# A nanobody against translation initiation factor 5A

The target was translation initiation factor 5A from the TACK group: MSKPVDLGSVKEGSYIIIDDEPCRVVNREHFKPGKHGAAKIRLVAISIFTGSKKSIVAGVDSRVEVPMIDKRSGQIISTTQASVQVMDLQTFVVFETPTPPESEVGGPLSPGAEVEYWSVMGRNKIMRIKGGT

The starting nanobody, numbered sequentially along its chain: QVQLVESGGGLVQAGGSLRLSCAASGYIGGIDFMGWFRQAPGKEREGVAAMHNNEDFKLYADSVKGRFTISRDKGKNTVYLQMDSLKPEDTATYYCAALSPPGRPIFEYQWGQGTQVTVSS

A model of the two together, with the target as the first chain:
Amino acid sequence: MSKPVDLGSVKEGSYIIIDDEPCRVVNREHFKPGKHGAAKIRLVAISIFTGSKKSIVAGVDSRVEVPMIDKRSGQIISTTQASVQVMDLQTFVVFETPTPPESEVGGPLSPGAEVEYWSVMGRNKIMRIKGGT
Amino acid sequence: QVQLVESGGGLVQAGGSLRLSCAASGYIGGIDFMGWFRQAPGKEREGVAAMHNNEDFKLYADSVKGRFTISRDKGKNTVYLQMDSLKPEDTATYYCAALSPPGRPIFEYQWGQGTQVTVSS
Repeated sequence: MSKPVDLGSVKEGSYIIIDDEPCRVVNREHFKPGKHGAAKIRLVAISIFTGSKKSIVAGVDSRVEVPMIDKRSGQIISTTQASVQVMDLQTFVVFETPTPPESEVGGPLSPGAEVEYWSVMGRNKIMRIKGGT
Repeated sequence: QVQLVESGGGLVQAGGSLRLSCAASGYIGGIDFMGWFRQAPGKEREGVAAMHNNEDFKLYADSVKGRFTISRDKGKNTVYLQMDSLKPEDTATYYCAALSPPGRPIFEYQWGQGTQVTVSS
């Protein structure tokens, strides 16, 4: 899910959709091409899911899409060497995802661990291990 | 293929209690979680409670915490849902569920036929 905004309102550290990929903005610059050009923004962002760098150059008033990010709590219910299963703590929906690098989530994932994960445009990513509750 | 059979549903007045049972039979190897879902008319099915077969942790929906208790009978493949302090909003068809083993390409619960719980005001 997403919503349209003007490119000029998208700040560093916020999120934008580029080529159907939700990304975190890491840099943006205003510039004015030539004496008569309308103001433009050069924006660089990193995919939430793949880590790929994306960029866009467009006018300040250009309509772009920002993603709806659903920050959720889940619990690890099982693990293999290659993957983990996560159960959402509210809906009980389960998904499986490749085991994230420990550095990305703050440690090893084991059954019973509580995590924050993000649901974005129908895709899920484990973001961090949460403190116990 | 696991088969799940629920029992214990019925009509009860608000503030009352019911105990649901779910017996699992057939192939049950690799089932790590069993639990309960419910569905009211016109609504999506929602999770109520689940527990791990081998490890001591349980999950409850916020709407039932403190009122419902999930448990199992060690040595049998039976889970129970003790429902206390029942409210009219608990009215729903309650389904027993078993989670498919990890590593399968599609993660889905296997479902029982459901048992009706009706809570009158």

All structures were computed, and effects on binding were inferred from those models rather than measured.

## I28→T/F107→W/Y109→W

After I28→T/F107→W/Y109→W, the binder was predicted to hold the target more tightly than the starting design did. In CDR3, W107 kept the phenylalanine's contact with target Q85 and also reached V94. W109 preserved the tyrosine's hydrogen bond to the target's F92 backbone while settling against M87 and F92. Position 28, in CDR1, made no lasting contact either way. The broader rings probably covered more hydrophobic surface, though no swap was isolated. This variant became the running best.

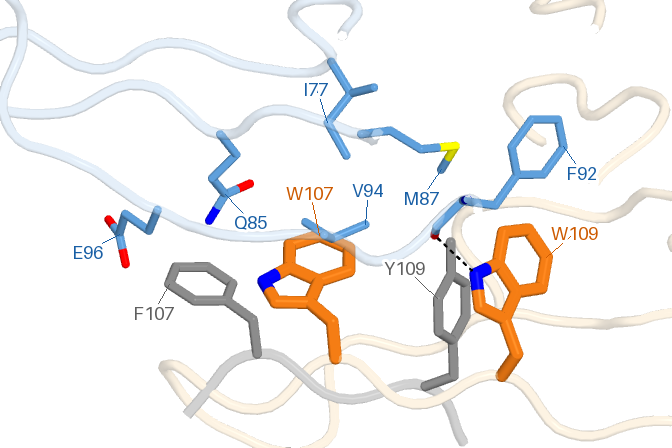
F107→W and Y109→W near target Q85, M87, F92 and V94, with old side chains gray, new ones orange and target residues blue. The close-ups each come from a single predicted structure, whose polar contacts are dashed; a bond that most other predictions lack is treated as absent in the text.

## F33→Q

The takeaway for F33→Q was that predicted binding deteriorated. The CDR1 phenylalanine had rested on target I77, and with glutamine no reliable complex emerged. A polar amide was presumably a poor partner for that hydrocarbon side chain.

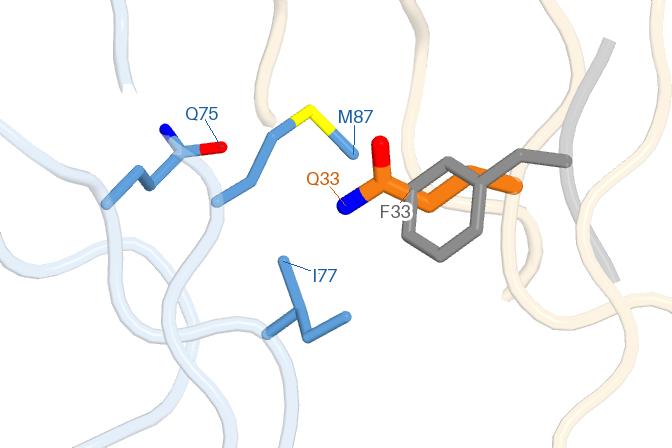
F33→Q beside target Q75, I77 and M87.

## P105→A

For the binder carrying P105→A, modelled association was on par with the running best. Neither side chain at this CDR3 position engaged the target consistently, and the loop apparently managed without proline's rigidity. The swap was not kept.

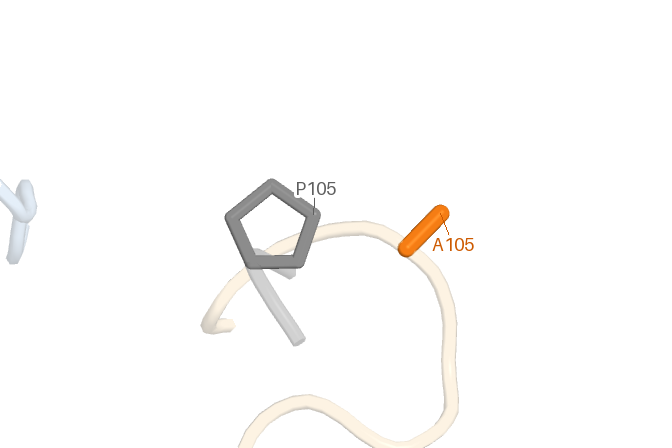
P105→A, with the old binder laid onto the new pose and no target residue close enough to draw.

## W109→S

W109→S lowered the predicted affinity. The tryptophan had lain against target M87 and F92 and hydrogen-bonded to the F92 backbone, whereas the serine variant could not be placed with confidence. Serine can form hydrogen bonds too, but probably lacked the necessary reach and surface.

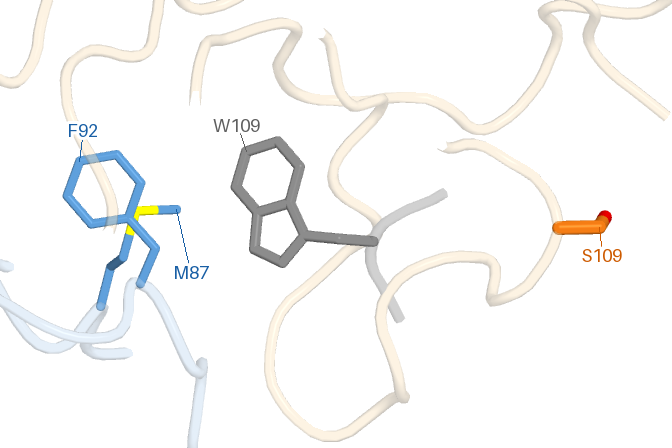
W109→S near target M87 and F92, with the variant laid onto the earlier design's pose.

## F57→K/L59→V/L99→Y

As a set, F57→K/L59→V/L99→Y was expected to bind less tightly than the running best. In CDR2, F57 had contacted target I77 and G112, and L59 had met Q75, M87 and L89. L99, in CDR3, had only grazed target M87 and V94. The variant had no convincing placement. A charge beside target I77 was one plausible cost, and a shortened residue 59 another.

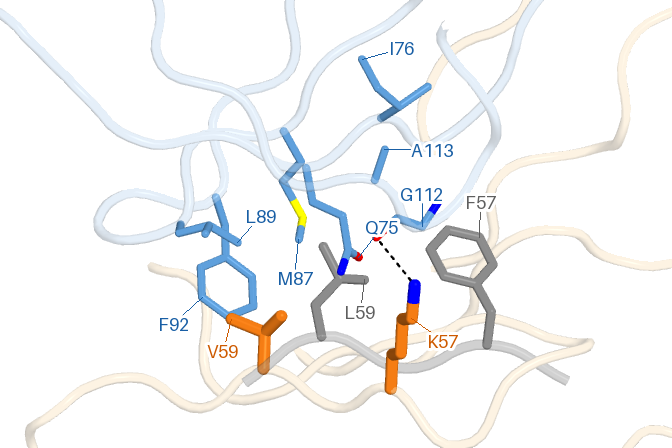
L59→V and F57→K near target Q75, M87, L89 and G112.

## F57→N/L99→F/W107→F

After F57→N/L99→F/W107→F, the modelled grip was looser than that of the running best, and the binding arrangement was uncertain. Asparagine replaced the ring facing target I77 and G112, residue 107 shrank opposite Q85 and V94, and the peripheral residue 99 grew. Lost hydrophobic coverage could explain this, but the swaps could not be separated.

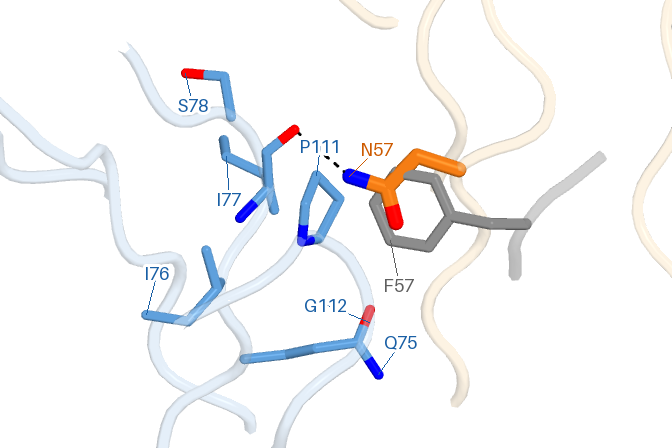
F57→N near target I77, P111 and G112.

## F57→Y/L59→V/L99→Y

With F57→Y/L59→V/L99→Y, predicted binding held steady. Y57 retained target I77 and G112, added Q75 and hydrogen-bonded to the I76 backbone. V59 kept target Q75 and M87 but traded L89 for F92, while Y99 made no persistent contact. This variant differed from F57→K/L59→V/L99→Y only at 57, so in that setting tyrosine suited the site better than lysine, probably by preserving the nonpolar contact. The running best stayed unchanged.

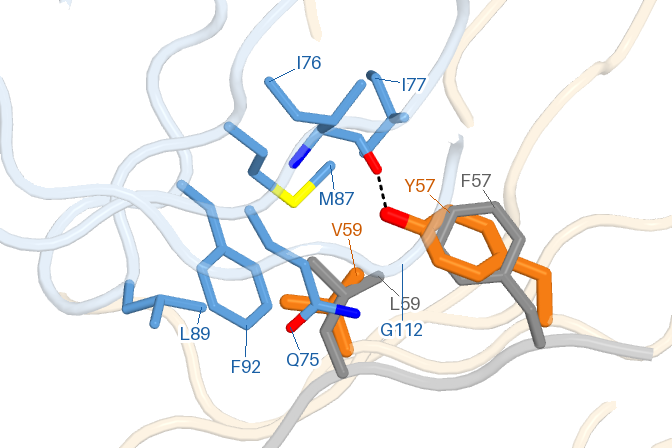
F57→Y and L59→V near target Q75, I76, I77, M87, F92 and G112.

## A50→T/K58→Y/L59→Y

For the binder carrying A50→T/K58→Y/L59→Y, computed association was disfavored relative to the running best. In CDR2, A50 had sat against target F92, K58 had brushed Q75, and L59 had fitted among Q75, M87 and L89. No dependable complex remained to inspect, but enlarging both 50 and 59 may have crowded this surface.

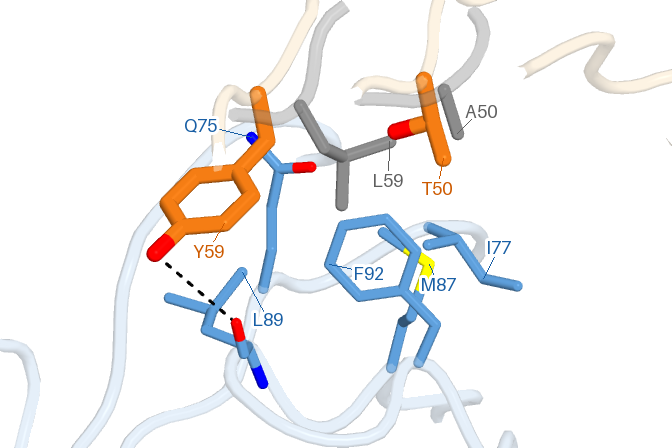
L59→Y and A50→T near target Q75, M87, L89 and F92.

## K58→A/L59→F/R104→G

K58→A/L59→F/R104→G brought predicted affinity down and left the binder's position unresolved. K58 had only skimmed target Q75, and R104 in CDR3 had no regular partner. Suspicion therefore fell on replacing L59, which had contacted target Q75, M87 and L89, although glycine might also have loosened CDR3.

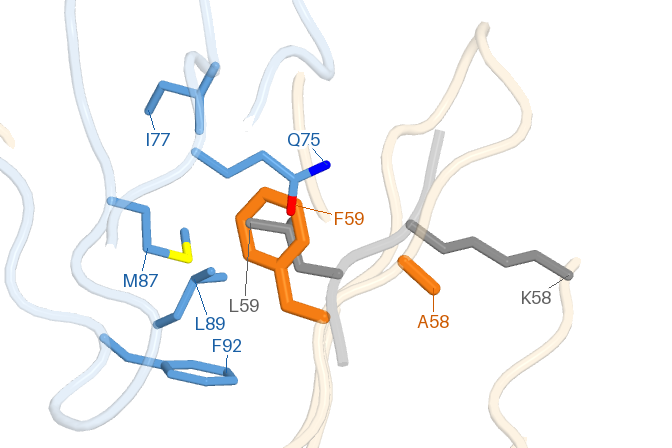
L59→F and K58→A near target Q75, M87 and L89.

## L59→F

Taken alone, L59→F was predicted to bind less tightly than the running best, again without a trustworthy complex. This swap was thus enough to do harm. Hydrophobicity by itself did not satisfy the site: a flat, rigid ring probably fitted among target Q75, M87 and L89 less well than leucine's branched tip.

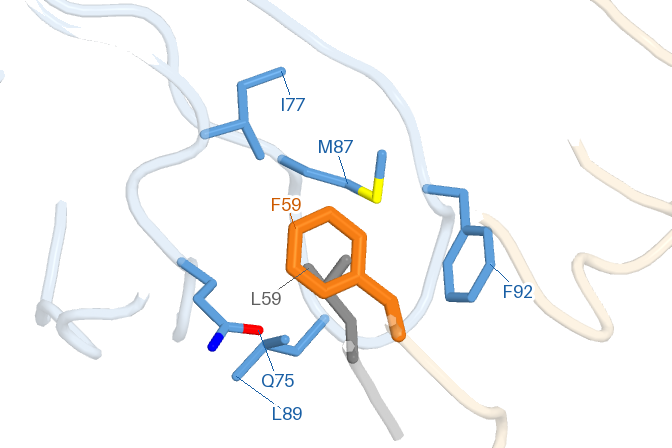
L59→F beside target Q75, M87 and L89.

## W109→M

After W109→M, the binder was expected to hold on more loosely than the running best, and it found no well-defined position. Methionine could offer target M87 and F92 a hydrophobic surface, but had neither a broad ring nor a side-chain donor for the F92 backbone. As with serine, the missing aromatic donor seemed the likely problem.

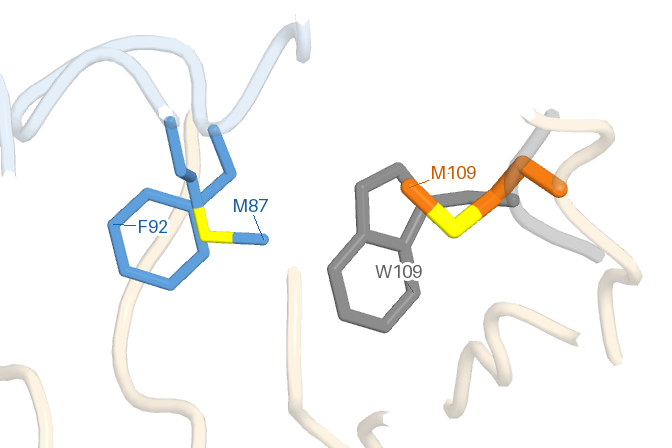
W109→M beside target M87 and F92.

## F57→L

For F57→L, the upshot was a large improvement in predicted binding. L57 stayed against target I77 but gave up G112, while binder F33 gained a contact with target M87. The smaller, still hydrophobic side chain may have let the binder seat better, though these modest contact changes hardly explained the size of the gain. This variant became the running best.

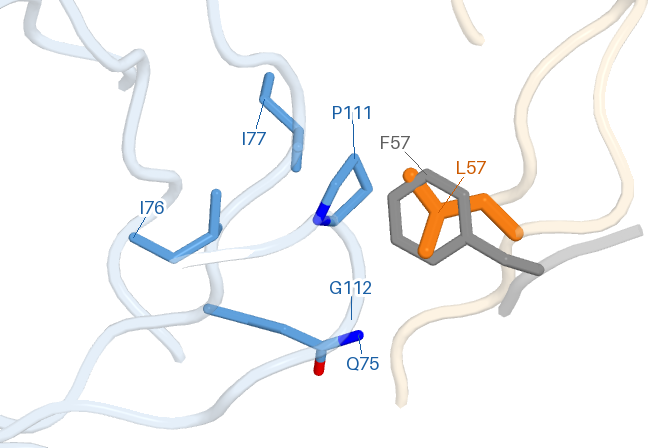
F57→L near target I77 and G112.

## L99→T/P101→R/P105→G

For the binder carrying L99→T/P101→R/P105→G, all in CDR3, modelled association was favored over the running best. P101 had made no stable contact, whereas R101 hydrogen-bonded to target S78 and Q85. T99 lost the leucine's glancing contacts with target M87 and V94, and G105 lost the proline's with E96. Arginine's long reach to polar partners was a plausible explanation, but it was not tested alone. All three swaps entered the running best.

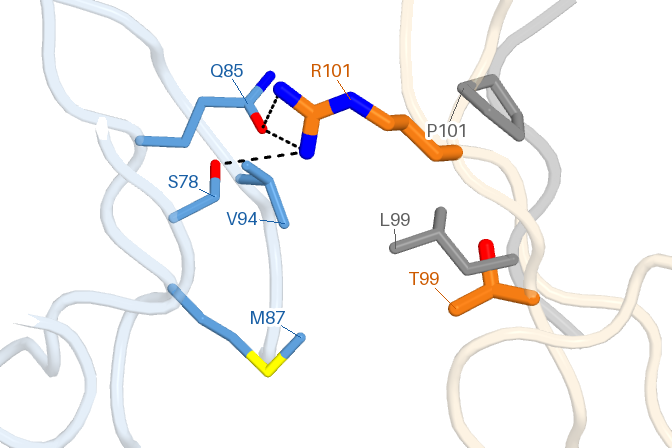
P101→R and L99→T near target S78, Q85, M87 and V94.

## A50→P

A50→P sent predicted affinity sharply down. The alanine had nestled against target F92, and the proline variant yielded no credible complex. Proline removes a backbone hydrogen-bond donor and restricts the chain, so it may have distorted the start of CDR2 as well as crowding the target's ring.

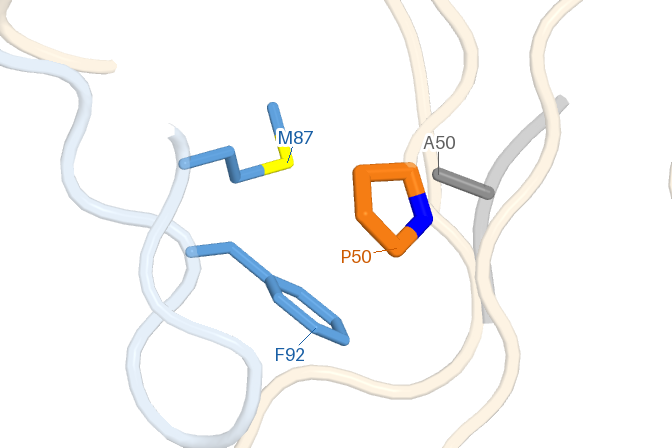
A50→P beside target M87 and F92.

## L57→M/L59→K/W107→F

Taken together, L57→M/L59→K/W107→F was expected to bind far less tightly than the running best, with no reliable placement. All three original residues had touched target I77, with L59 also meeting Q75, M87 and L89, and W107 meeting Q85 and V94. Putting lysine into such nonpolar surroundings was probably costly, though either other swap could have contributed.

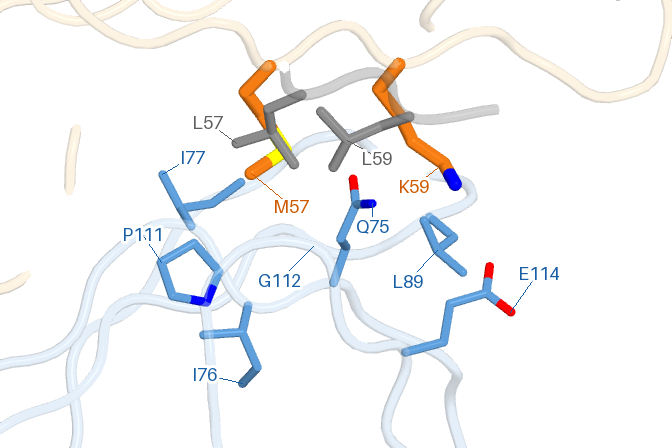
L59→K and L57→M near target Q75, I77 and L89.

## F33→G/L57→F/R101→F

After F33→G/L57→F/R101→F, the predicted hold was much looser than that of the running best, and the docking was uncertain. Glycine removed a ring that had covered target I77, residue 57 reverted to the less favored phenylalanine, and F101 could not supply arginine's hydrogen bonds to target S78 and Q85. Each was a plausible liability.

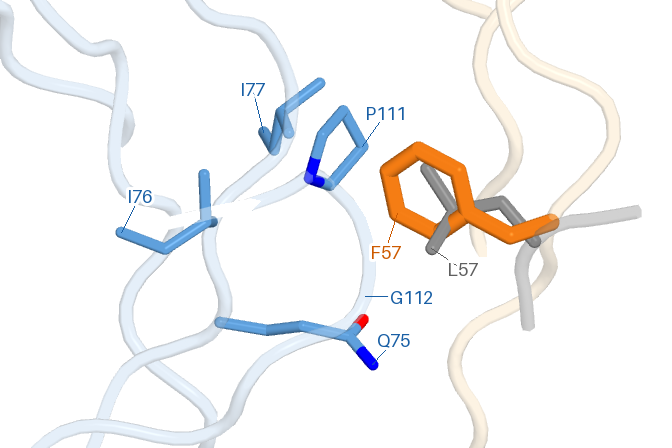
L57→F near target I77 and G112.

## L59→F/W107→H/W109→I

With L59→F/W107→H/W109→I, computed binding deteriorated severely, and no convincing complex formed. L59→F had already been unfavorable alone. Histidine offered a smaller, more polar ring where W107 had covered target I77, Q85 and V94, and isoleucine lacked the ring and donor that W109 had presented to target M87 and F92. Their separate costs remained unknown.

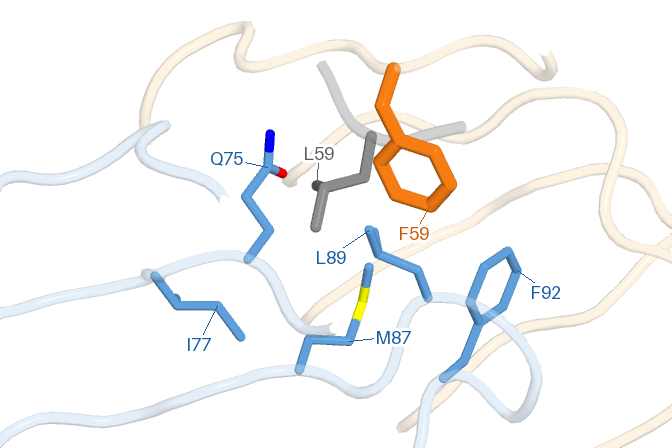
L59→F near target Q75, I77, M87 and L89.

## F33→L

For the binder carrying F33→L, predicted association was strongly disfavored relative to the running best. Phenylalanine had pressed against target I77, whereas leucine only skimmed I77, M87 and V94. Binder K58 also lost its backbone hydrogen bond to target Q75, and binder L59 lost touch with L89. Together with the glutamine result, this suggested that the ring helped seat the neighboring CDR2.

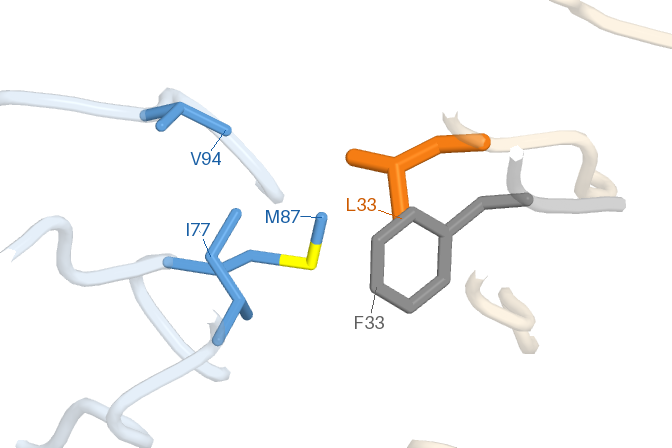
F33→L beside target I77, M87 and V94.

## The final design and what the target wants

The best design overall carried I28→T/F57→L/L99→T/P101→R/P105→G/F107→W/Y109→W. It was predicted to bind far better than the starting nanobody, with moderate confidence in the modelled interface.

Its sequence: QVQLVESGGGLVQAGGSLRLSCAASGYTGGIDFMGWFRQAPGKEREGVAAMHNNEDLKLYADSVKGRFTISRDKGKNTVYLQMDSLKPEDTATYYCAATSRPGRGIWEWQWGQGTQVTVSS

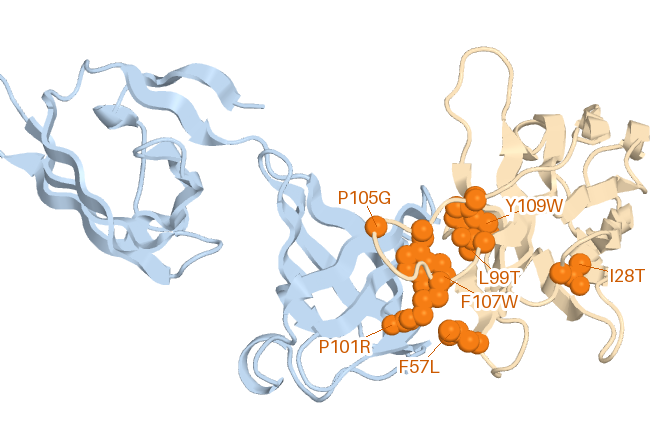
The final complex, with the target pale blue, the binder pale orange and side chains that differ from the start as orange spheres.

The predictions favored close-fitting hydrophobic coverage of the target's strand residues I77, M87, F92 and V94. On the binder, that meant phenylalanine at 33 and leucine at 57 against target I77, and leucine at 59 reaching M87 and L89. Tryptophans at 107 and 109 extended the coverage, the latter also hydrogen-bonding to the target's F92 backbone. Binder A50 and the unvaried framework residue F37 lay against that same target phenylalanine.

Polar contacts accompanied this core. Binder R101 bonded to target S78 and Q85, and the backbones of binder G47 and K58 to target Q90 and Q75, respectively. Binder K65 formed a salt bridge with target E114, which also lay close to the like-charged binder D62, although neither binder residue was varied.

The models argued against shrinking binder residue 33, removing the aromatic donor at 109, or introducing proline at 50 or phenylalanine at 59. Lysine at 57 or 59 also looked unfavorable, though only tested alongside other swaps. Above all, the predictions favored the right size at each position: leucine far outperformed phenylalanine at 57, while at 33 the preference was reversed.